# Reading a nanobody interface on a bacterial helical domain

The starting design is a nanobody (VHH) modelled against a bacterial phosphoenolpyruvate-utilizing N-terminal domain-containing protein, of which this sequence may be a single domain. Structures and outcomes alike are computed rather than measured, each effect coming from a comparison of predicted interfaces.

Target: ANAAIFEVHQMMLMDLDYVDSIKNIITTQEVNTEYAVATTGDNFSRMFASMDDAYMQGRAADVKDVSDRLLGILS

Starting nanobody: QVQLQESGGGLVQPGGSLRLSCAASGLISDNVMWSWYRQAPGKERELVATTISFGSFIQYADSVKGRFTISRDNAKNTVSLQMNSLKPEDTAVYYCNLIEVTDDDTNDYWGQGTQVTVSS

Predicted starting complex, target first:
Amino acid sequence: ANAAIFEVHQMMLMDLDYVDSIKNIITTQEVNTEYAVATTGDNFSRMFASMDDAYMQGRAADVKDVSDRLLGILS
Amino acid sequence: QVQLQESGGGLVQPGGSLRLSCAASGLISDNVMWSWYRQAPGKERELVATTISFGSFIQYADSVKGRFTISRDNAKNTVSLQMNSLKPEDTAVYYCNLIEVTDDDTNDYWGQGTQVTVSS
């Protein structure tokens, strides 16, 4: 539990961009927060997984995990 | 079908600058990730810089931080790489890469590459 919390906090720089992306989807597509979180998480996860870079590929799972946790809270 | 066209490569002296550009035609989605990669002879291709179309995400390789700047123009479907303070070790073929996310697909597109040579 504590290790998972620290891993989430270590994504803070990416999380700032992640939050901005969620806000952008809400405003431009006029959708609710749950949809924006799901869409942003899916976009980042699929994009990172497709990159030809092992470090960035590894970040795909982190983004998916954070998005799934947020969706659980919002439900 | 999306096609990518790079431009701006060339021969430059150490300390000089070049600006690479990449234009996409046929792009369907607003959800894209632009990247520049490079490959020097005998070496593996490496990520240089990346940015997304729908936010402020930007990442650079440590070797180019402070010298290279990636920027995008969503209206023109272009990405650019401003390369300053060039070093001989920056010599490589530079590739534009676009990852497009749609409802059903994730599509990965590559340009043909543009040569950058830094030599005295």

Numbering runs sequentially along each chain, without an antibody scheme. Target residues are called so, and all others belong to the nanobody.

The nanobody lies across the target helix carrying F44, R46, M47 and F48. M33 in CDR1, T50, I52 and F54 in CDR2, and I99 and V101 in CDR3 cover this helix and the adjacent target M51. F57 reaches target F48 and M56, while T102, D105 and T106 hydrogen-bond to target R46. In the framework, L47 rests on target M51 and D53, R45 forms a salt bridge with target D52, and Y37 hydrogen-bonds to that aspartate's backbone.

Each variant is built on the current lead, the best design so far, and compared with it.

## The CDR2 turn and the edge of CDR3

S56G/T102I changes a CDR2 serine that hydrogen-bonds to target D17 and a CDR3 threonine with a backbone hydrogen bond to target R46. The variant scores below the starting design. G56 still reaches target D17 through the backbone, but I102 makes no steady contact. The bonds to target R46 move from D105 and T106 to D103 and D104, and F54 leaves target M47. A rearranged CDR3 may be the cost, though this pair cannot separate the swaps.

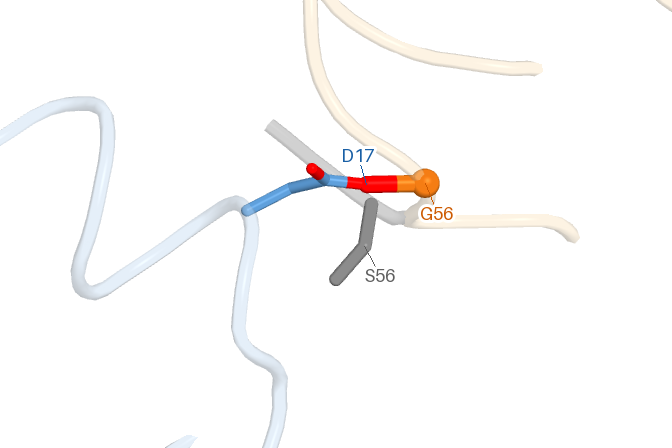
S56->G beside target D17, with the old binder laid onto the new pose, the old side chain gray, the new one orange and target residues blue. The close-ups each come from a single predicted structure, whose polar contacts are dashed; the text counts only contacts that most of the models share.

S35T/F54S/I99M alters all three CDRs. S35 grazes target M51, F54 lies against target F44 and M47, and I99 against target M47, S50 and M51. Binding is predicted to be far worse, and the model finds no convincing placement for the nanobody. Lost aromatic packing or crowding near target M51 could each contribute.

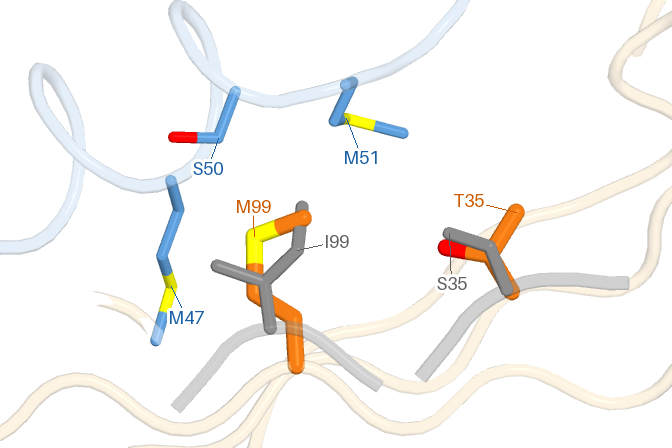
I99->M and S35->T with target M47, S50 and M51.

G55->D puts a side chain on a CDR2 position with no lasting target contact. It is computed to be unfavorable, even though D55 now touches target I25 and F44. These are poor partners for a carboxylate, which prefers water or hydrogen-bond donors, and the turn may also need glycine's backbone freedom.

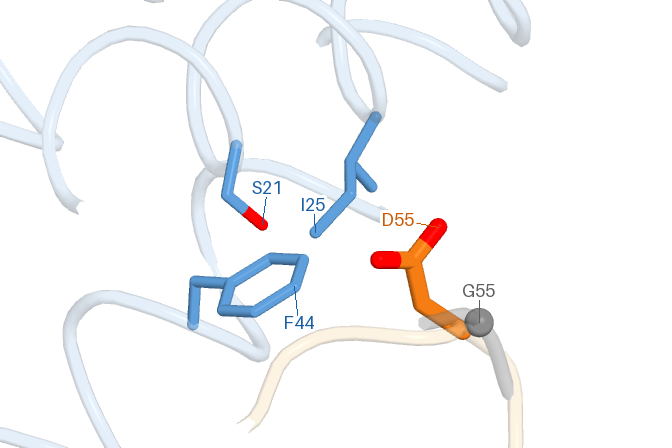
G55->D with target S21, I25 and F44, the old binder laid onto the new pose.

S56E/T106S replaces the serine bonded to target D17 and the threonine that both bonds to and leans on target R46. This pair underperforms in silico. E56 only brushes target D17, and S106 only brushes target R46 and S50. Two hydrogen bonds are gone, and placing one acid beside another probably adds repulsion.

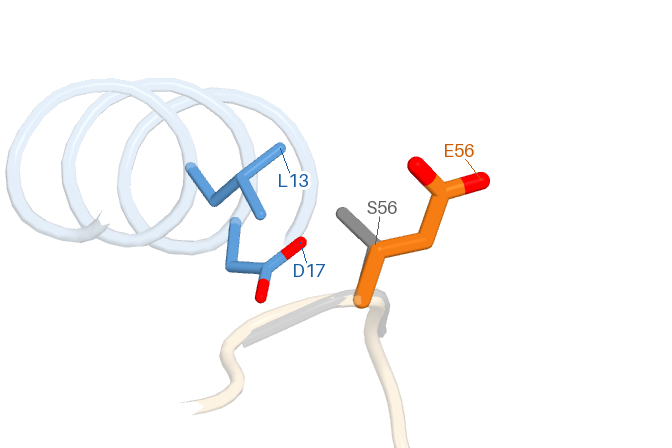
S56->E with target L13 and D17, the old binder laid onto the new pose.

## Around target M51

S35->R puts a long, charged side chain in place of the small CDR1 serine that grazes target M51. The variant scores far below the current lead, still the starting design, and yields no reliable pose. Target D52 is nearby and might seem a partner, but there is probably too little room for arginine so close to the methionine.

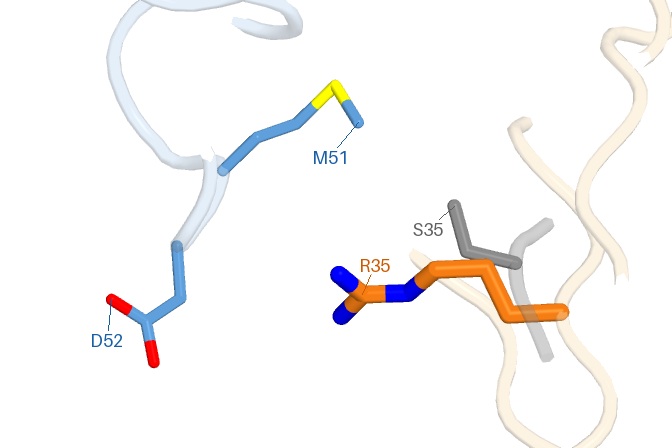
S35->R with target M51 and D52.

T50->E changes the CDR2 threonine resting on target M51. Much weaker binding is predicted, and the complex cannot be placed with confidence. Glutamate is longer than threonine and would bring a charge against a nonpolar surface, so both size and the cost of shedding water may count against it.

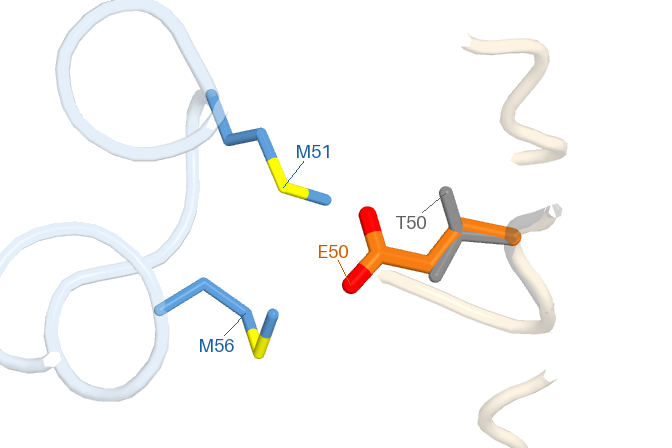
T50->E with target M51 and M56, the variant laid onto the earlier design's pose.

## CDR2 between target F44 and D15

F54->K exchanges the ring lying on target F44 and M47 for a flexible, positive side chain. The variant is predicted to bind better and becomes the current lead. K54 itself does no more than skim target L16, but its neighbors shift. S56 makes a backbone-to-backbone hydrogen bond with target D15, F57 reaches target M11, and I52 picks up target M47 as I99 lets go of it. The gain seems to come from how CDR2 settles, perhaps helped by lysine's attraction to the acidic target D15 and D17.

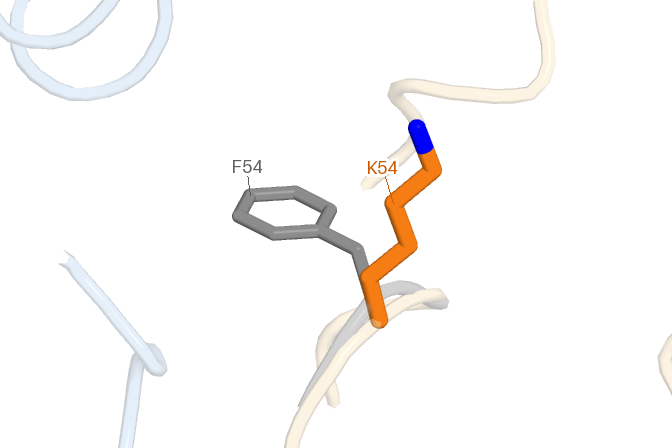
F54->K, with the old binder laid onto the new pose and no target residue close enough to be drawn.

S56->T adds a methyl group to the residue whose backbone now pairs with target D15. It scores about level with the current lead and is not carried forward. The backbone bond survives, which suggests that a small change of side chain matters little to it.

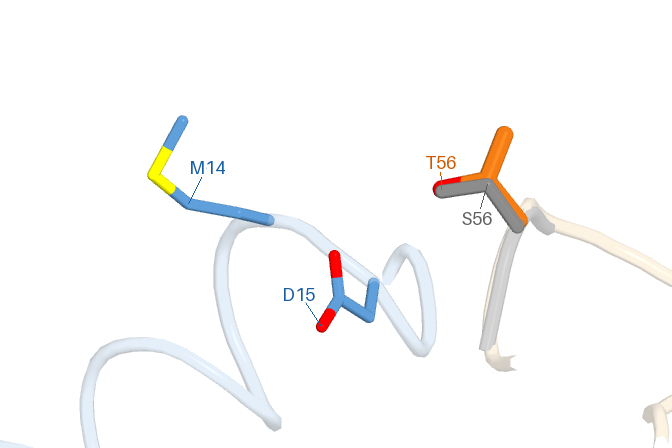
S56->T with target M14 and D15.

## The flanks at target R46 and L16

K54S/D104Y/T106S replaces the lysine skimming target L16 and two CDR3 residues at target R46, the loosely touching D104 and the hydrogen-bonded T106. The combination is computed to be strongly unfavorable. S54 only grazes target F44, Y104 remains marginal, and S106 bonds to target S50 instead of R46. S56 and F57 both lose their backbone bonds to target D15, and I52 leaves target M47. Both flanks appear to loosen, so no single swap can be blamed.

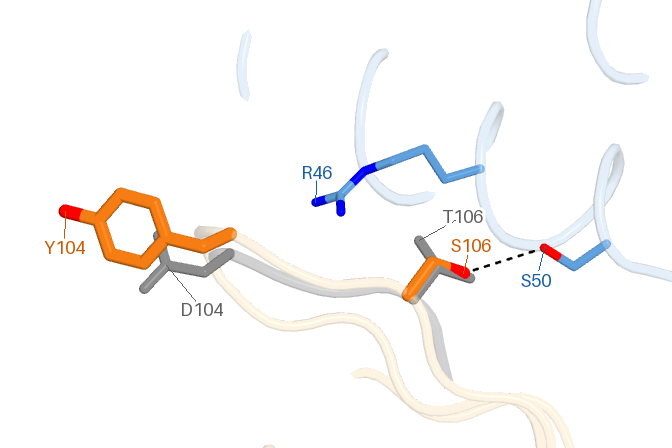
T106->S and D104->Y with target R46 and S50.

T106Q/D108Y stays within CDR3, where T106 holds target R46 and D108 lightly touches target S50. This variant is predicted to bind far more weakly. Q106 merely brushes target R46 and S50, and Y108 has no stable contact. Across the interface, S56 and F57 trade their backbone pairing with target D15 for bonds to target D17, and F57 leaves target M11. A looser hold on the arginine may let the whole nanobody shift.

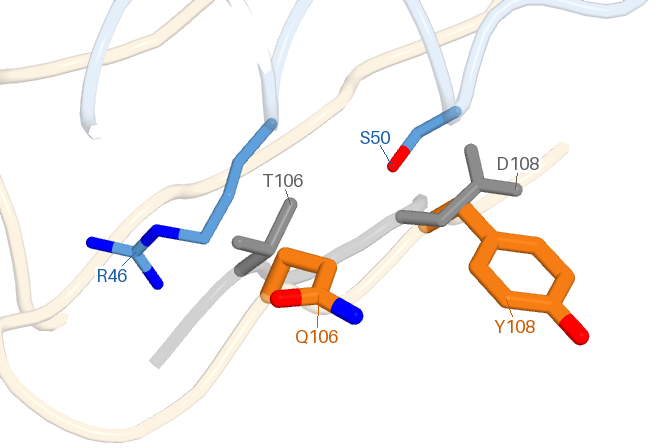
T106->Q and D108->Y with target R46 and S50.

## CDR3 along the target helix

I99->K introduces a charge where isoleucine covers target S50 and M51. The result scores far below the current lead, with no dependable docked arrangement. Lysine probably cannot reproduce the compact, branched packing, and its amino group would be costly to bury. The earlier variant containing M99 also lost its pose, though alongside other swaps.

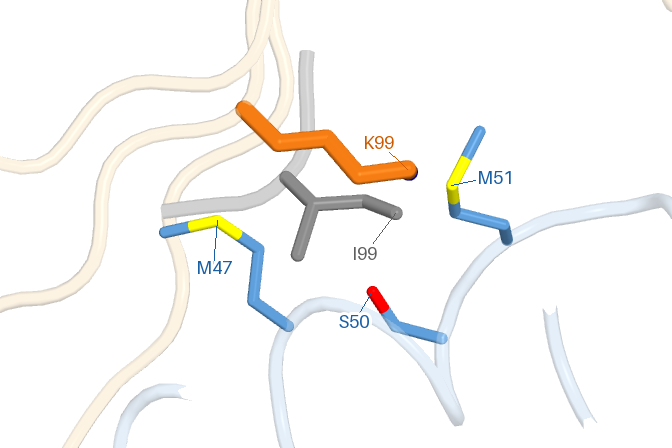
I99->K with target M47, S50 and M51.

T102->I now appears alone, at the threonine with a backbone bond to target R46. It is predicted to bind worse. As before, I102 loses steady contact while D103 and D104 take up backbone bonds to target R46. I99 regains target M47, but S56 and F57 lose their pairing with target D15, and Q59 comes off target M56. Since the original bond uses the backbone, threonine probably acts by shaping the loop.

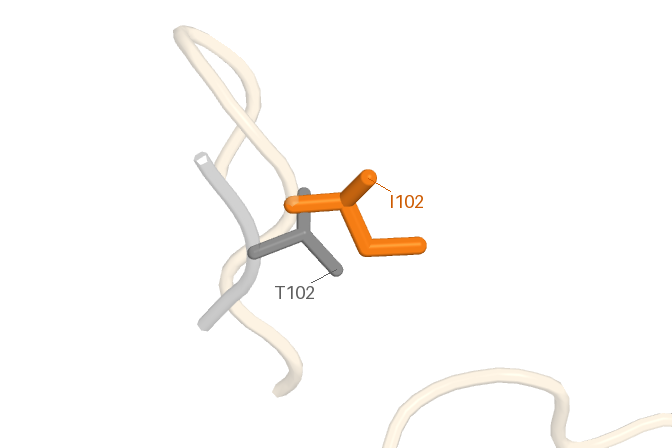
T102->I, with no target residue close enough to be drawn.

## CDR1 and the pocket beside target M56

V32G/F57Y changes a CDR1 valine that just reaches target M47 and the CDR2 ring nestled among target M11, D15, L16, F48 and M56. The pair outperforms the current lead in silico and takes its place. Y57 keeps all those neighbors and the backbone bond to target D15, while G32 stays peripheral. N31 gains packing on target M47, but I52 loses it, and M33 leaves target M51. Tyrosine may suit a partly polar pocket rim, or glycine may let CDR1 relax. The contacts do not decide between them.

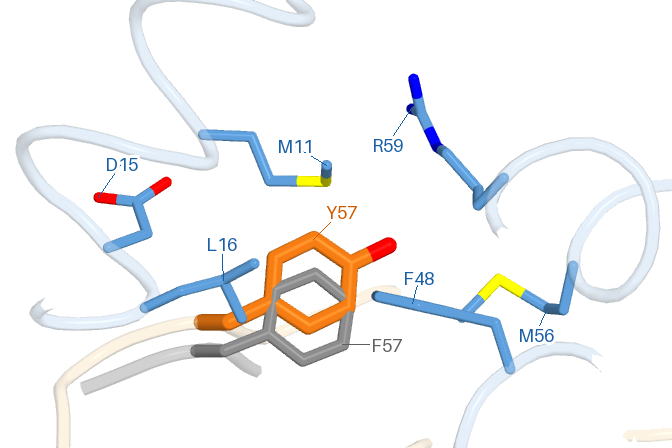
F57->Y with target M11, D15, L16, F48, M56 and R59.

G32Y/Q59V/D104M alters two marginal residues, G32 by target M47 and D104 by target R46, along with the CDR2 glutamine resting on target M56. Tighter binding is predicted, and all three swaps pass into the current lead. Y32 and M104 remain marginal, and V59 keeps the contact with target M56. M33 recovers target M51, I52 recovers target M47, and G55 gains a backbone bond to target D17, while Y57 leaves target M11. Valine is a plausible nonpolar match for methionine, but the credit belongs to the set.

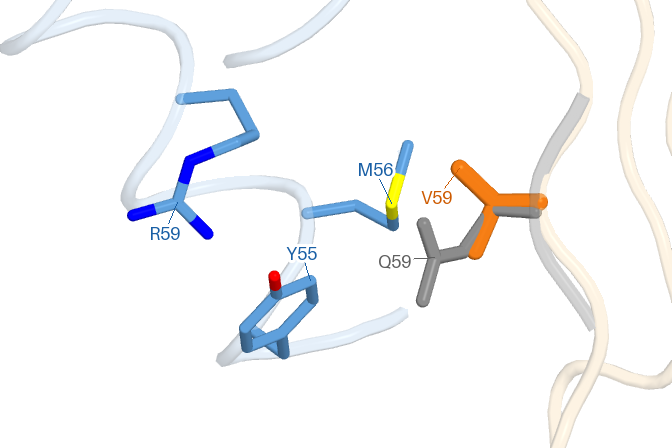
Q59->V with target Y55, M56 and R59.

S35->Y tries an aromatic ring at the serine just touching target M51. The swap is computed to be highly unfavorable, and no trustworthy pose emerges. With uncharged tyrosine faring like arginine, bulk is the likely shared problem. Even threonine appeared only in a variant that lost its pose.

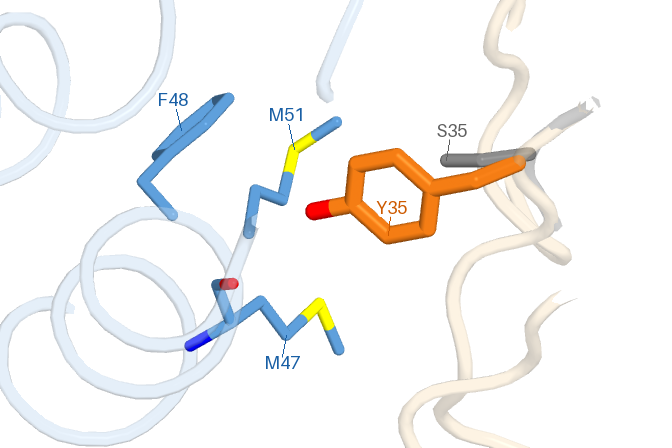
S35->Y with target M47, F48 and M51, the variant laid onto the earlier design's pose.

N31Y/Y57F enlarges the CDR1 asparagine lying on target M47 and removes the hydroxyl from the ring now contacting target M12, D15, L16, F48 and M56. It scores far below the current lead. Y31 sits on target N43 and F44 instead, and F57 exchanges target M12 for M11 while keeping its backbone bond. I99 gains target M47, and L47 loses target M56. These modest shifts do not readily explain so large a drop, and the hydroxyl's share remains unknown.

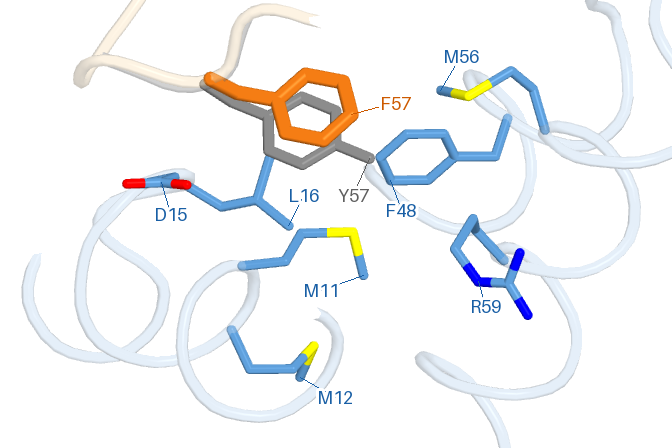
Y57->F with target M11, M12, D15, L16, F48, M56 and R59.

## CDR2 from target M51 to D15

T50L/K54H replaces the threonine on target M51 and the lysine hovering by target D15, L16 and D17. The variant underperforms by a wide margin in silico. L50 touches both target M51 and M56, I52 gains target F48, and H54 grazes target D17 and N24. However, S56 loses its backbone and side-chain bonds to target D15, Y57 leaves target M12, and both form backbone bonds to target D17. A bulkier residue at 50 or the loss of lysine's charge could displace CDR2, and the added packing apparently does not compensate.

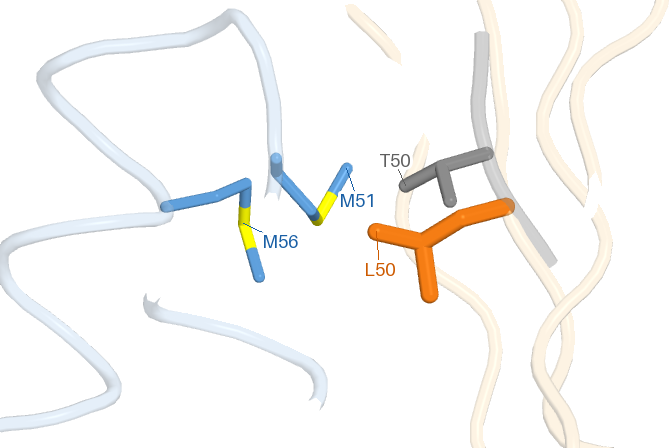
T50->L with target M51 and M56.

S35R/Y57E puts charges at the serine beside target M51 and the tyrosine in the pocket by target F48 and M56. It is predicted to bind far worse, and the model settles on no credible complex. S35->R did this alone in the starting design, so little can be learned about E57, although an acid beside target D15 looks a poor substitute for a ring.

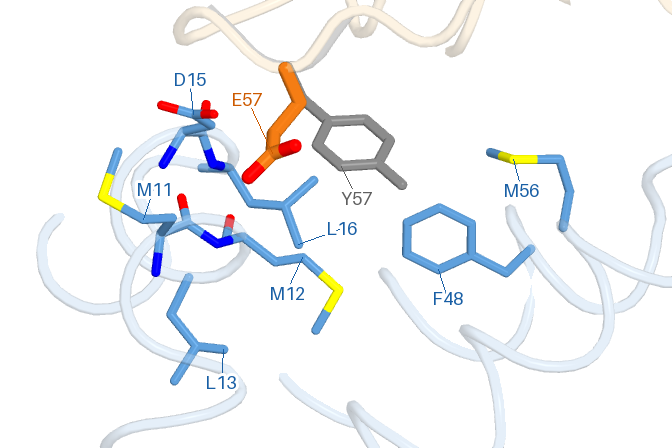
Y57->E with target M11, M12, L13, D15, L16, F48 and M56, the variant laid onto the earlier design's pose.

S56H/Y57K/D103Q changes the two CDR2 residues bonded to target D15, including the pocket tyrosine, plus a CDR3 aspartate at the fringe of target R46. Predicted binding is much weaker. H56 moves to target L16 and D17, with a backbone bond to the latter, K57 touches only target D15, and Q103 stays marginal. L47 loses target M56, and I99 replaces I52 on target M47. The emptied pocket and broken backbone pairing are likely causes, though neither is isolated.

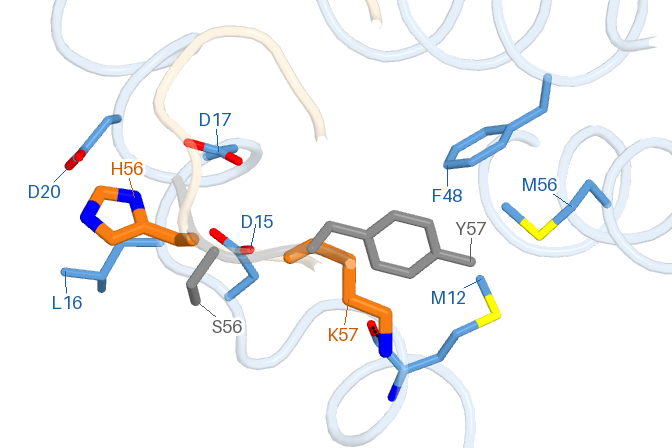
Y57->K and S56->H with target M12, D15, L16, D17, D20, F48 and M56.

## What the target asks of a binder

The best design overall carries V32Y/F54K/F57Y/Q59V/D104M relative to the start. It scores far above the starting design, and its interface is predicted with confidence.

Final nanobody: QVQLQESGGGLVQPGGSLRLSCAASGLISDNYMWSWYRQAPGKERELVATTISKGSYIVYADSVKGRFTISRDNAKNTVSLQMNSLKPEDTAVYYCNLIEVTDMDTNDYWGQGTQVTVSS

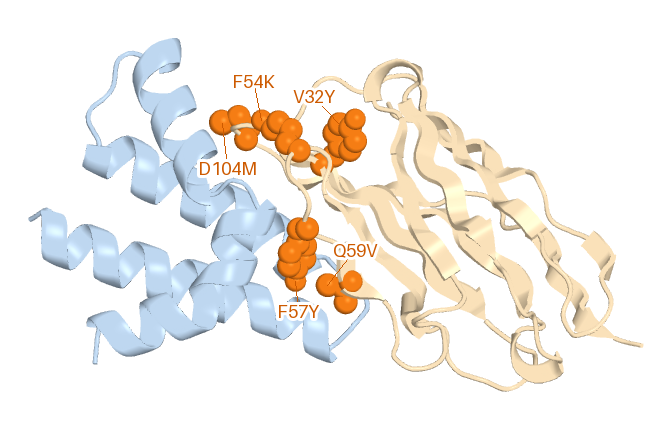
The whole final complex, with the target pale blue, the nanobody pale orange and side chains that differ from the start shown as orange spheres.

The predictions favor a close, largely nonpolar fit over target F44, M47, F48, M51 and M56, supplied by M33, L47, I52, V59, I99 and V101. Beside target M51, they favor a small serine at 35, a compact threonine at 50 and a branched, uncharged residue at 99. The pocket lined by target M12, L16, F48 and M56 appears to want an aromatic ring at 57, tyrosine in the best design.

Polar contacts frame this center. Toward target D15 and D17, the modelled preference is for lysine at 54, glycine at 55 and serine or threonine at 56, with the backbones of 56 and 57 paired to target D15. At target R46, it is for threonine at 102 and, less certainly, at 106, with D105 adding a backbone bond. Y37 and R45 hold target D52 in both the starting and final models, though neither is varied.

The predictions argue against bulk at 35, charge at 50 or 99, an acid at 55, and swaps that pull CDR2 off target D15 or rearrange CDR3 around target R46. They favor a side chain that lets its whole loop sit well, even when it touches less of the target itself.